# Side-chain replacements in a nanobody against a DUF4286 protein

The target is a DUF4286 domain-containing protein from Candidatus Melainabacteria.

Target sequence: MLVYEVNLEVKEEAKFAFAGWLPGHIDQMLKFEGFKAAQWFFRNHEEEEREPDGTQLWTIQYIVESKDNLETYLKRHAPKMREEALTKFGDKFKASRRVLHLLSVAGADFGD

Starting nanobody, numbered sequentially along the chain: QVQLVESGGGLVQPGGSLRLSCAASGFTFSRYIMSWVRQAPGEGFEWVSSIFPSGFILDGDSAKGRFTTSRDDAKNTLYLQMSNLQPEDTGVYYCATDNRGSSSDDGWSWGQGTQVTVSS

This is the structural model for those sequences.
């Protein structure tokens, strides 16, 4: 199990249009084999020790079952999915991506 | 079928207040981003706000400091509390939600709108 993380900087002028478009894009992503869930987060400039710069900071984390699933996506589908965003929004956003490999899960389970 | 029905519009004097409601049906309301969009006479559409399933709000410039967006998932209802209304706020106010599964140009379902008129 791994996380495919997409970090977005979306210009304020495009935030509503991007927010309206992004759910459909996420739904398409979840149709790829091994893509099981997504979480969409807001990141606060101040909490990241960044000055306000006229952008929204968003993170989408996709839960992916296997490395093979992600490699298939990256090889066969990612260029088209990335092109859709670029065609729609052009220079109104920037994206960066990380792959996170799960090492362990610890829980606050205090059986009383 | 997705249905969105706005209400609460009317005629008010400058400085007045209105509370708009949007009754939603035909979908799982709590899972969707809900938005307020307005159109002044002879103008294009202006996004007022969006509220996420989490309760997080994106406000447009027109909403900051004067309008409060909220949702009641138990009642499938979206609200817009407007205060200190000015003639520039005159227009038709629409409730909208995303409509996944269509092309990139058809991502939203819209209500019929409710008229807000601010005039002395």
């Amino acid at each position: 199990m791994l996380v495919y993380e997409v970090n977005l900087e979306v210009k304020e002028e495009a935030k509503f249009a991007f927010a309206g478009w992004l759910p459909g894009h996420i739904d398409q992503m979840l149709k790829f084999e091994g893509f099981k869930a997504a979480q969409w987060f807001f990141r606060n400039h101040e909490e990241e020790e960044r000055e306000p710069d006229g952008t929204q900071l968003w993170t989408i984390q996709y839960i992916v079952e296997s490395k093979d699933n992600l490699e298939t996506y990256l090889k066969r589908h990612a260029p088209k999915m990335r092109e859709e965003a670029l065609t729609k929004f052009g220079d109104k956003f920037k994206a960066s991506r990380r792959v996170l490999h799960l090492l362990s899960v610890a829980g606050a389970d205090f059986g009383d | 079928q997705v249905q969105l029905v706005e209400s609460g519009g009317g005629l008010v004097q400058p400085g007045g207040s209105l509370r708009l409601s949007c009754a939603a049906s035909g979908f799982t309301f709590s899972r969707y981003i809900m938005s307020w969009v307005r159109q002044a006479p002879g103008e294009g559409f202006e996004w007022v706000s969006s509220i996420f399933p989490s309760g997080f709000i994106l406000d447009g410039d027109s909403a900051k400091g004067r309008f409060t967006t909220s949702r009641d998932d138990a009642k499938n209802t979206l609200y817009l509390q407007m205060s200190n209304l000015q003639p520039e706020d005159t227009g038709v106010y629409y409730c909208a939600t995303d409509n996944r599964g269509s092309s990139s140009d058809d991502g939203w379902s819209w209500g019929q709108g409710t008229q807000v008129t601010v005039s002395s």

All structures and outcomes described here are computed predictions, and none has been measured experimentally.

## Trial 1: Phe56 to Asn

Replacing Phe56 in the binder's CDR2 with Asn ranks far worse than the starting design, which serves as the baseline. The Phe ring rests against Phe42 on a target strand, whereas the variant cannot be placed reliably. A small polar amide is probably a poor substitute for that ring-to-ring contact.

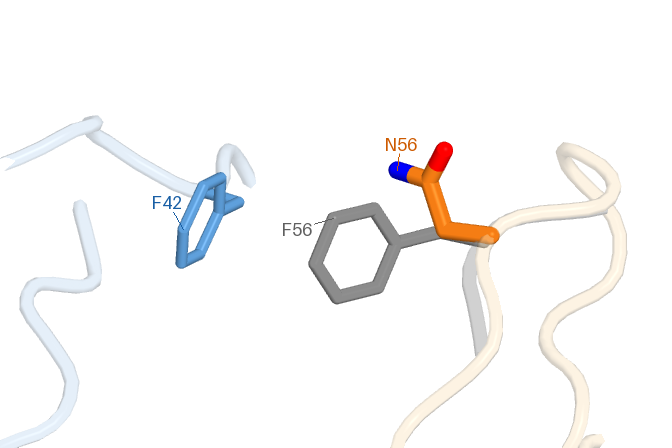
Phe56 to Asn near target Phe42, overlaid on the earlier pose, with the old side chain gray, the new one orange and target residues blue. In every panel, a dashed line is a polar contact in that particular model; a bond that most other predictions lack is treated as absent in the text.

## Trial 2: Met34 to Ser, Arg100 to Phe, Ser103 to Asp

Met34 to Ser in CDR1, with Arg100 to Phe and Ser103 to Asp in CDR3, scores far below the baseline. None of the original residues touches the target consistently, so lost contacts do not explain the variant's uncertain placement. Met34 usually points into a nanobody's core, and shrinking it may disturb the loops, but its effect is not isolated here.

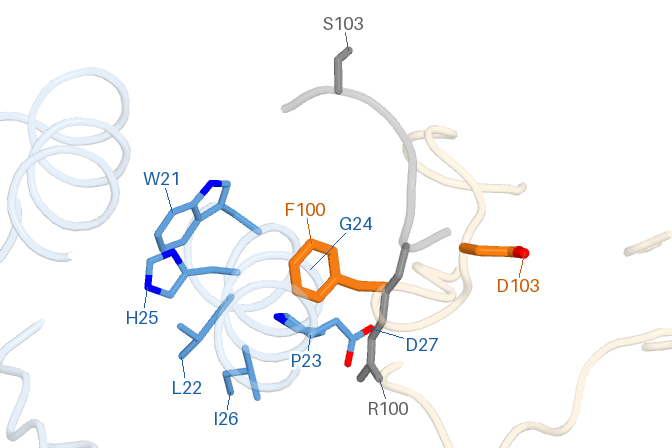
Arg100 to Phe and Ser103 to Asp on the earlier pose, with target residues Trp21 through Asp27.

## Trial 3: Trp108 to Tyr

With Tyr in place of CDR3 Trp108, the nanobody is predicted to bind much more weakly. Trp108 lies over target Gly20, where the absence of a side chain leaves the helix surface open to a flat ring. The model finds no dependable arrangement with Tyr, suggesting that this patch needs the broader indole.

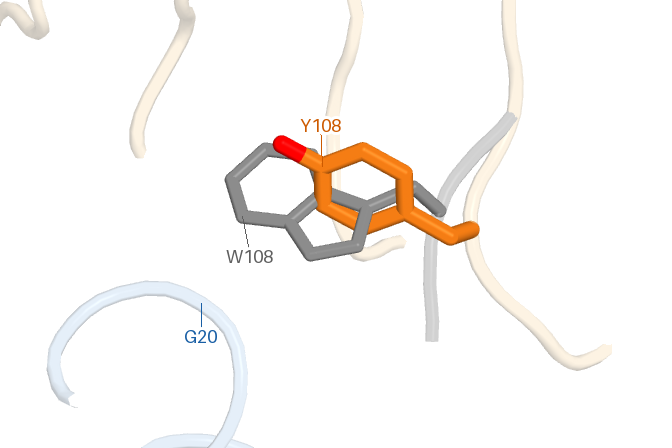
Trp108 to Tyr beside target Gly20, overlaid on the earlier pose.

## Trial 4: Ile33 to Glu, Arg100 to Lys, Ser104 to Trp

Combining Ile33 to Glu in CDR1 with Arg100 to Lys and Ser104 to Trp in CDR3 makes binding far less likely, by the model. Of the original residues, only Ile33 has a stable contact, against target Trp40. Burying a carboxylate beside that ring could account for the unresolved complex, although either CDR3 replacement might contribute.

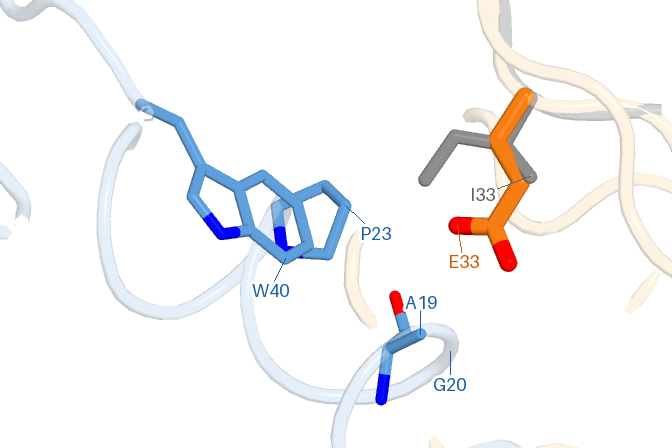
Ile33 to Glu on the earlier pose, among target Ala19, Gly20, Pro23 and Trp40.

## Trial 5: Ser50 to Gly, Leu58 to Phe, Ser104 to Ala

The variant carrying Ser50 to Gly, Leu58 to Phe and Ser104 to Ala ranks far worse. In the baseline, CDR2 residues Ser50 and Leu58 both meet target Phe16, and Leu58 also reaches target Trp58; Ser104 has no regular partner. No clear binding mode emerges, perhaps because removing one side chain and enlarging another spoils the fit around Phe16.

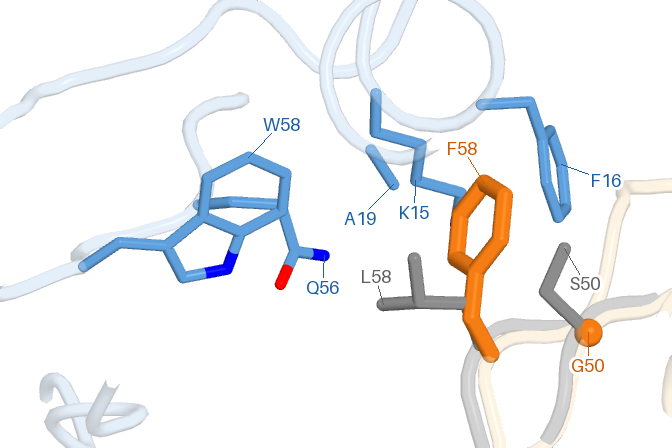
Leu58 to Phe and Ser50 to Gly on the earlier pose, with target Lys15, Phe16, Ala19, Gln56 and Trp58.

## Trial 6: Leu58 to Glu

Changing binder Leu58 to Glu alone is predicted to diminish binding sharply, and the variant has no trustworthy position on the target. Leu offers a nonpolar surface to target Phe16 and Trp58. Glu would have to shed water to occupy the same space, a likely penalty for a charged group.

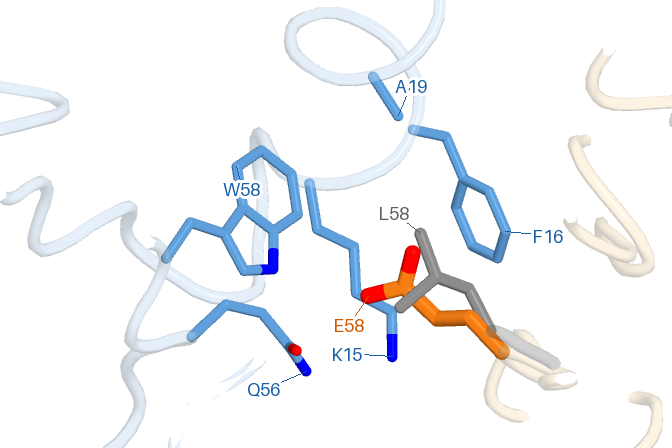
Leu58 to Glu on the earlier pose, near target Phe16 and Trp58.

## Trial 7: Leu58 to Trp

Trp in place of binder Leu58 scores far below the baseline. Its indole is largely nonpolar, yet the model cannot settle on a complex that replaces Leu's contacts with target Phe16 and Trp58. The space may be too tight for a large ring, which would also fit the Phe-containing variant of trial 5.

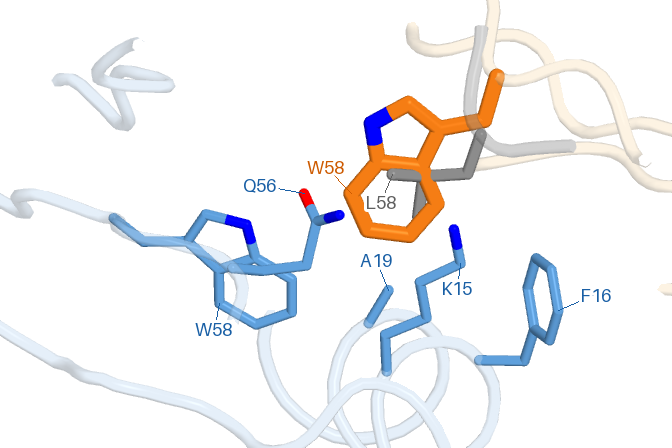
Binder Leu58 to Trp, with target Lys15, Phe16, Ala19, Gln56 and Trp58.

## Trial 8: Leu58 to Thr

The replacement of binder Leu58 with Thr ranks far worse, with the docking left uncertain. Thr is shorter and carries a hydroxyl, so it probably cannot cover target Phe16 and Trp58 as Leu does. Taken together, the variants at this position suggest a need for both nonpolar character and moderate size.

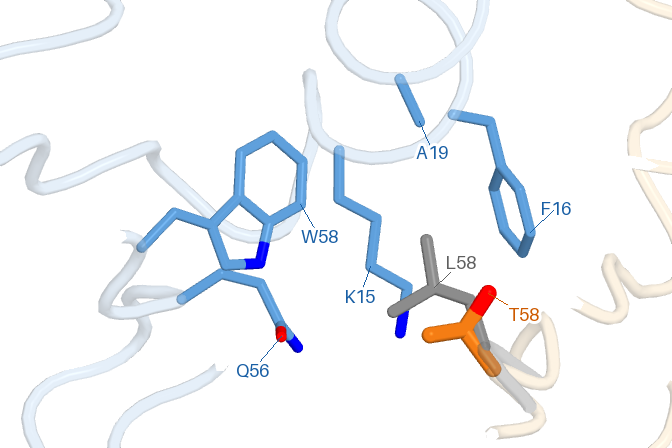
Leu58 to Thr on the earlier pose, beside target Phe16 and Trp58.

## Trial 9: Phe52 to Val

When CDR2 Phe52 becomes Val, the design is much less likely to bind, by the model. Phe52 presses against Trp40 on a target strand, and the variant has no well-defined placement. Val is also hydrophobic, so the loss probably reflects its shorter reach and lack of a flat aromatic face.

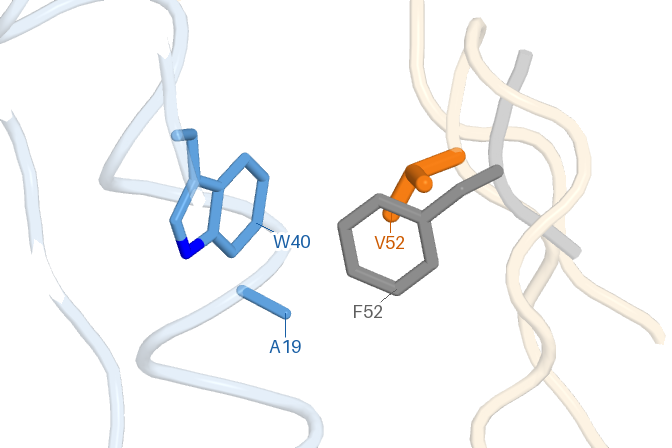
Phe52 to Val near target Ala19 and Trp40.

## Trial 10: Asp59 to Thr

Exchanging CDR2 Asp59 for Thr is predicted to weaken binding greatly. Asp59 hydrogen-bonds to target Lys15 through its own backbone, which Thr retains, so this contact does not readily explain why the complex becomes uncertain. The branched side chain might alter the local backbone shape, or the negative charge may help near Lys15.

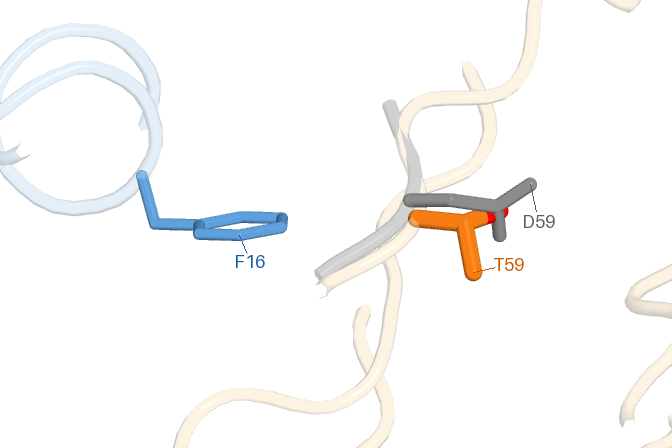
Asp59 to Thr on the earlier pose, with target Phe16.

## Trial 11: Phe56 to Ala

Shortening binder Phe56 to Ala scores far below the baseline. A methyl group offers little to replace the ring's contact with target Phe42, and no convincing complex is found. Since nonpolar Ala fares as poorly as polar Asn, loss of the ring is the likely common cause.

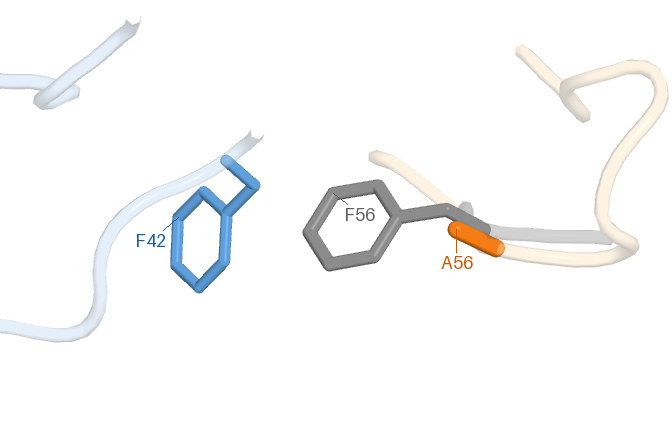
Phe56 to Ala beside target Phe42, overlaid on the earlier pose.

## Trial 12: Asp98 to Trp

Introducing Trp in place of CDR3 Asp98 ranks far worse. Asp98 only grazes target Gly20, and the variant cannot be positioned with confidence. A marginal contact need not mean spare room: the indole may crowd the target helix or distort the base of CDR3.

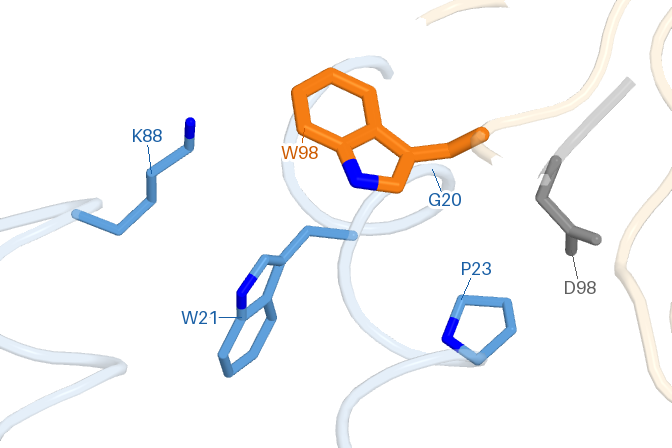
Asp98 to Trp, with target Gly20, Trp21, Pro23 and Lys88.

## Trial 13: Phe52 to Gly

With binder Phe52 changed to Gly, predicted binding is much weaker and the orientation on the target is unresolved. Gly removes the side chain that meets target Trp40 and may also loosen CDR2. Like the Val result, this points to a need for a sizeable ring here.

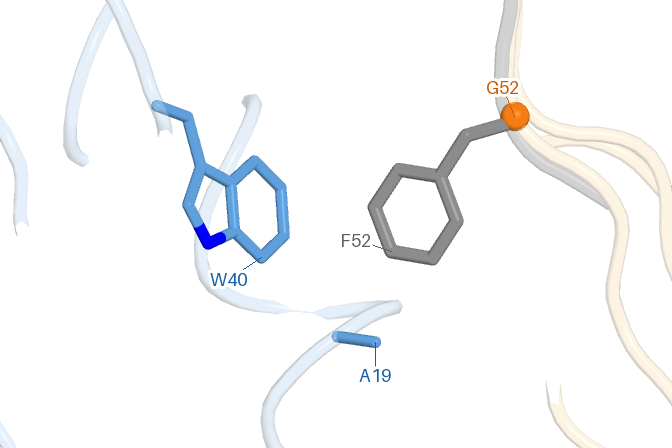
Phe52 to Gly on the earlier pose, near target Ala19 and Trp40.

## Trial 14: Arg100 to Lys

Replacing CDR3 Arg100 with Lys alone ranks better, and this variant becomes the baseline. Neither residue holds a persistent contact with the target and both are positively charged, so the interface offers no explanation for the gain. The result does suggest that the decline in trial 4 came from Glu33, Trp104 or their combination with Lys100.

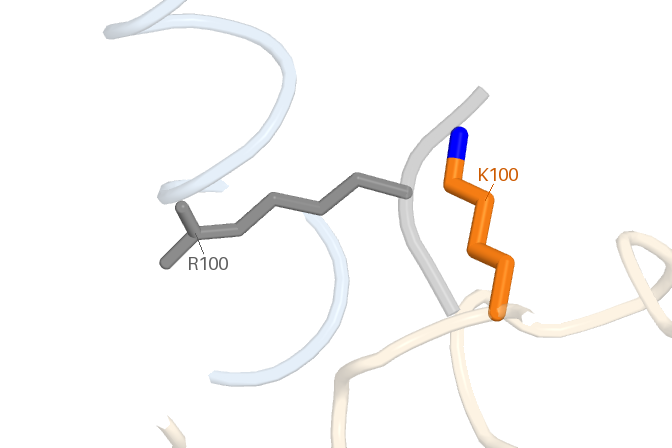
Arg100 to Lys, with the old binder overlaid on the new pose and no target residue near enough to be drawn.

## Trial 15: Tyr32 to Arg, Phe56 to Tyr, Gly101 to Ser

Together, Tyr32 to Arg in CDR1, Phe56 to Tyr in CDR2 and Gly101 to Ser in CDR3 are predicted to boost binding over the Lys100 baseline. All three are carried forward. Tyr56 keeps the aromatic contact with target Phe42, while binder positions 32 and 101 make no lasting contact before or after.

The new contacts appear elsewhere: binder Ile33 and Trp108 both reach target Ala19, and Lys100 now lies against target Asp27. A closer fit along the helical face may underlie the gain, but no single replacement can be credited.

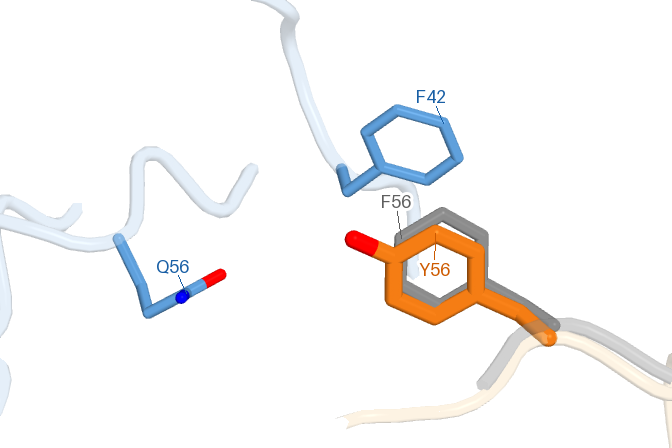
Phe56 to Tyr, with target Phe42 and Gln56.

## Trial 16: Ile33 to Tyr, Phe52 to Tyr, Tyr56 to Arg

The combination of Ile33 to Tyr, Phe52 to Tyr and Tyr56 to Arg scores far below the new baseline. There, binder Ile33 touches target Ala19 and Trp40, Phe52 also meets Trp40, and Tyr56 meets Phe42. The variant yields no reliable complex. Crowding around Trp40 and loss of the ring facing Phe42 are both plausible causes, and this trial cannot separate them.

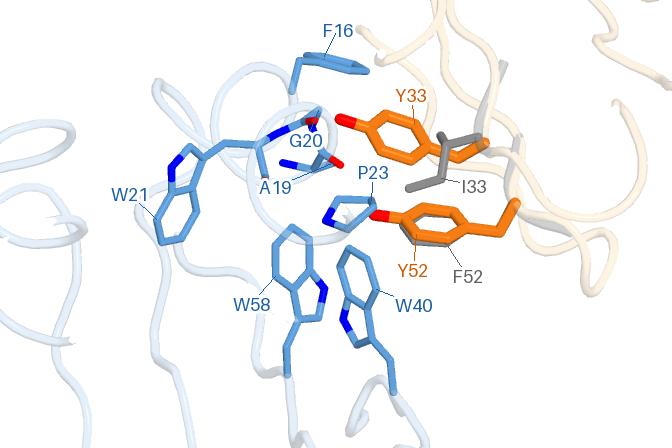
Ile33 to Tyr and Phe52 to Tyr on the earlier pose, with target residues including Phe16, Ala19, Gly20 and Trp40.

## Trial 17: Ser50 to His, Tyr56 to Gly, Asp59 to Asn

Three CDR2 replacements, Ser50 to His, Tyr56 to Gly and Asp59 to Asn, leave the design far less likely to bind, by the model, and its placement in doubt. The original residues contact target Phe16, Phe42 and Lys15, respectively. Given the Asn and Ala results at binder position 56, removing that ring may be sufficient, though added bulk at 50 or lost charge at 59 could contribute.

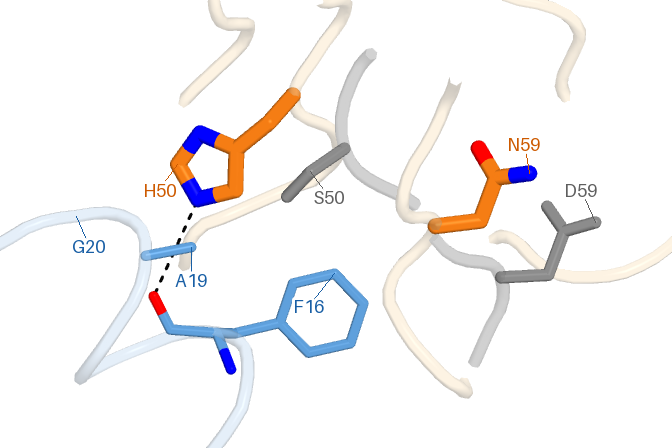
Ser50 to His and Asp59 to Asn, with target Phe16, Ala19 and Gly20.

## Trial 18: Ser50 to Tyr, Phe52 to Trp, Gly107 to Ser

Ser50 to Tyr and Phe52 to Trp in CDR2, with Gly107 to Ser in CDR3, rank worse than the baseline. Where Ser50 touches only target Phe16, Tyr50 covers Phe16, Ala19 and Gly20 and hydrogen-bonds to the backbone of Phe16 and Gly20. Trp52 maintains the contact with target Trp40, while Ser107 loses Gly107's faint contact with target Gly20 and Trp21.

The nanobody also shifts on the target. Binder Leu58 gains contact with target Trp58, and binder Asp61 forms a salt bridge with Lys15 but approaches the similarly charged Glu12. Meanwhile, binder Ile33 leaves Ala19, the Asp105 backbone loses its hydrogen bond to Lys88, and Trp108 loses its hydrogen bond to the Phe16 backbone. These losses appear to outweigh the additions, although the responsible replacement is not isolated.

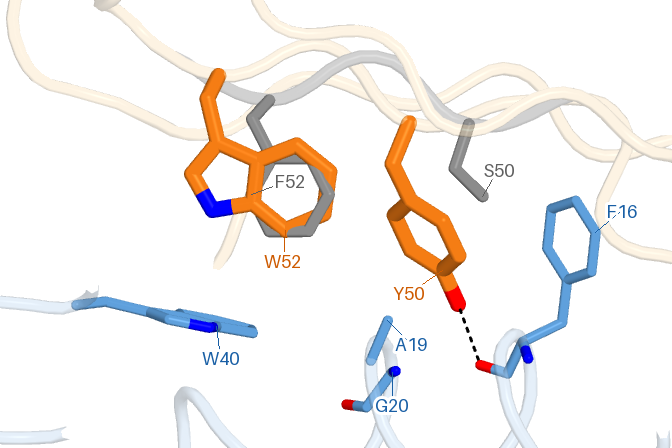
Ser50 to Tyr and Phe52 to Trp, with target Phe16, Ala19, Gly20 and Trp40.

## The resulting design

The best design is that of trial 15, carrying Tyr32 to Arg, Phe56 to Tyr, Arg100 to Lys and Gly101 to Ser. It ranks far better than the starting nanobody, and its interface is predicted with moderate confidence.

Final sequence: QVQLVESGGGLVQPGGSLRLSCAASGFTFSRRIMSWVRQAPGEGFEWVSSIFPSGYILDGDSAKGRFTTSRDDAKNTLYLQMSNLQPEDTGVYYCATDNKSSSSDDGWSWGQGTQVTVSS

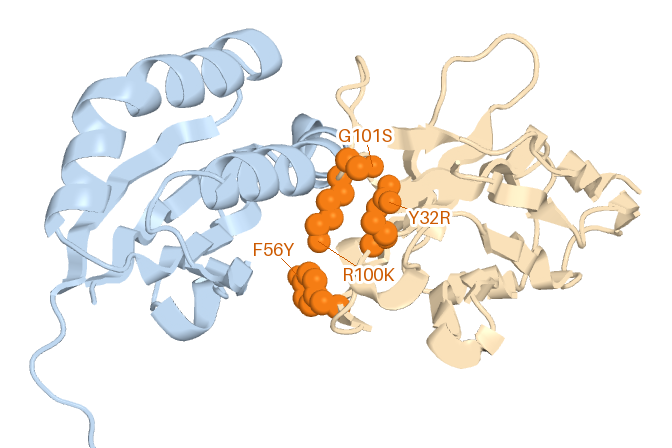
The whole final complex, with the target pale blue, the binder pale orange and side chains that differ from the start as orange spheres.

## What the predictions favor against this target

On the target's strands, the predictions favor aromatic partners: Phe at binder position 52 against Trp40, and Tyr or Phe at 56 against Phe42. Nonpolar Ile33 links target Trp40 with helical Ala19. Target Phe16 is surrounded by the binder's framework Trp47, small Ser50 and Leu58, which also touches target Gln56 in the final design. Leu is preferred at 58 over every charged, smaller or aromatic alternative tried.

Along the helical face, the predictions favor binder Trp108, which covers target Ala19 and Gly20 and hydrogen-bonds to the Phe16 backbone. Binder Asp98 fits against Gly20 and Pro23, and Lys100 against Asp27. The backbones of binder Asp59 and Asp105 hydrogen-bond to target Lys15 and Lys88, respectively.

The changes to avoid are removing the ring at binder position 52 or 56, shrinking Trp108, placing a bulky residue at 98 and exchanging Asp59 for Thr. Replacements at 33 and 50 also appear unfavorable, though they are tested only in combinations. Overall, the predictions favor preserving the size and chemistry of the side chains that meet the target's aromatic residues, and judging any added contact against those it displaces.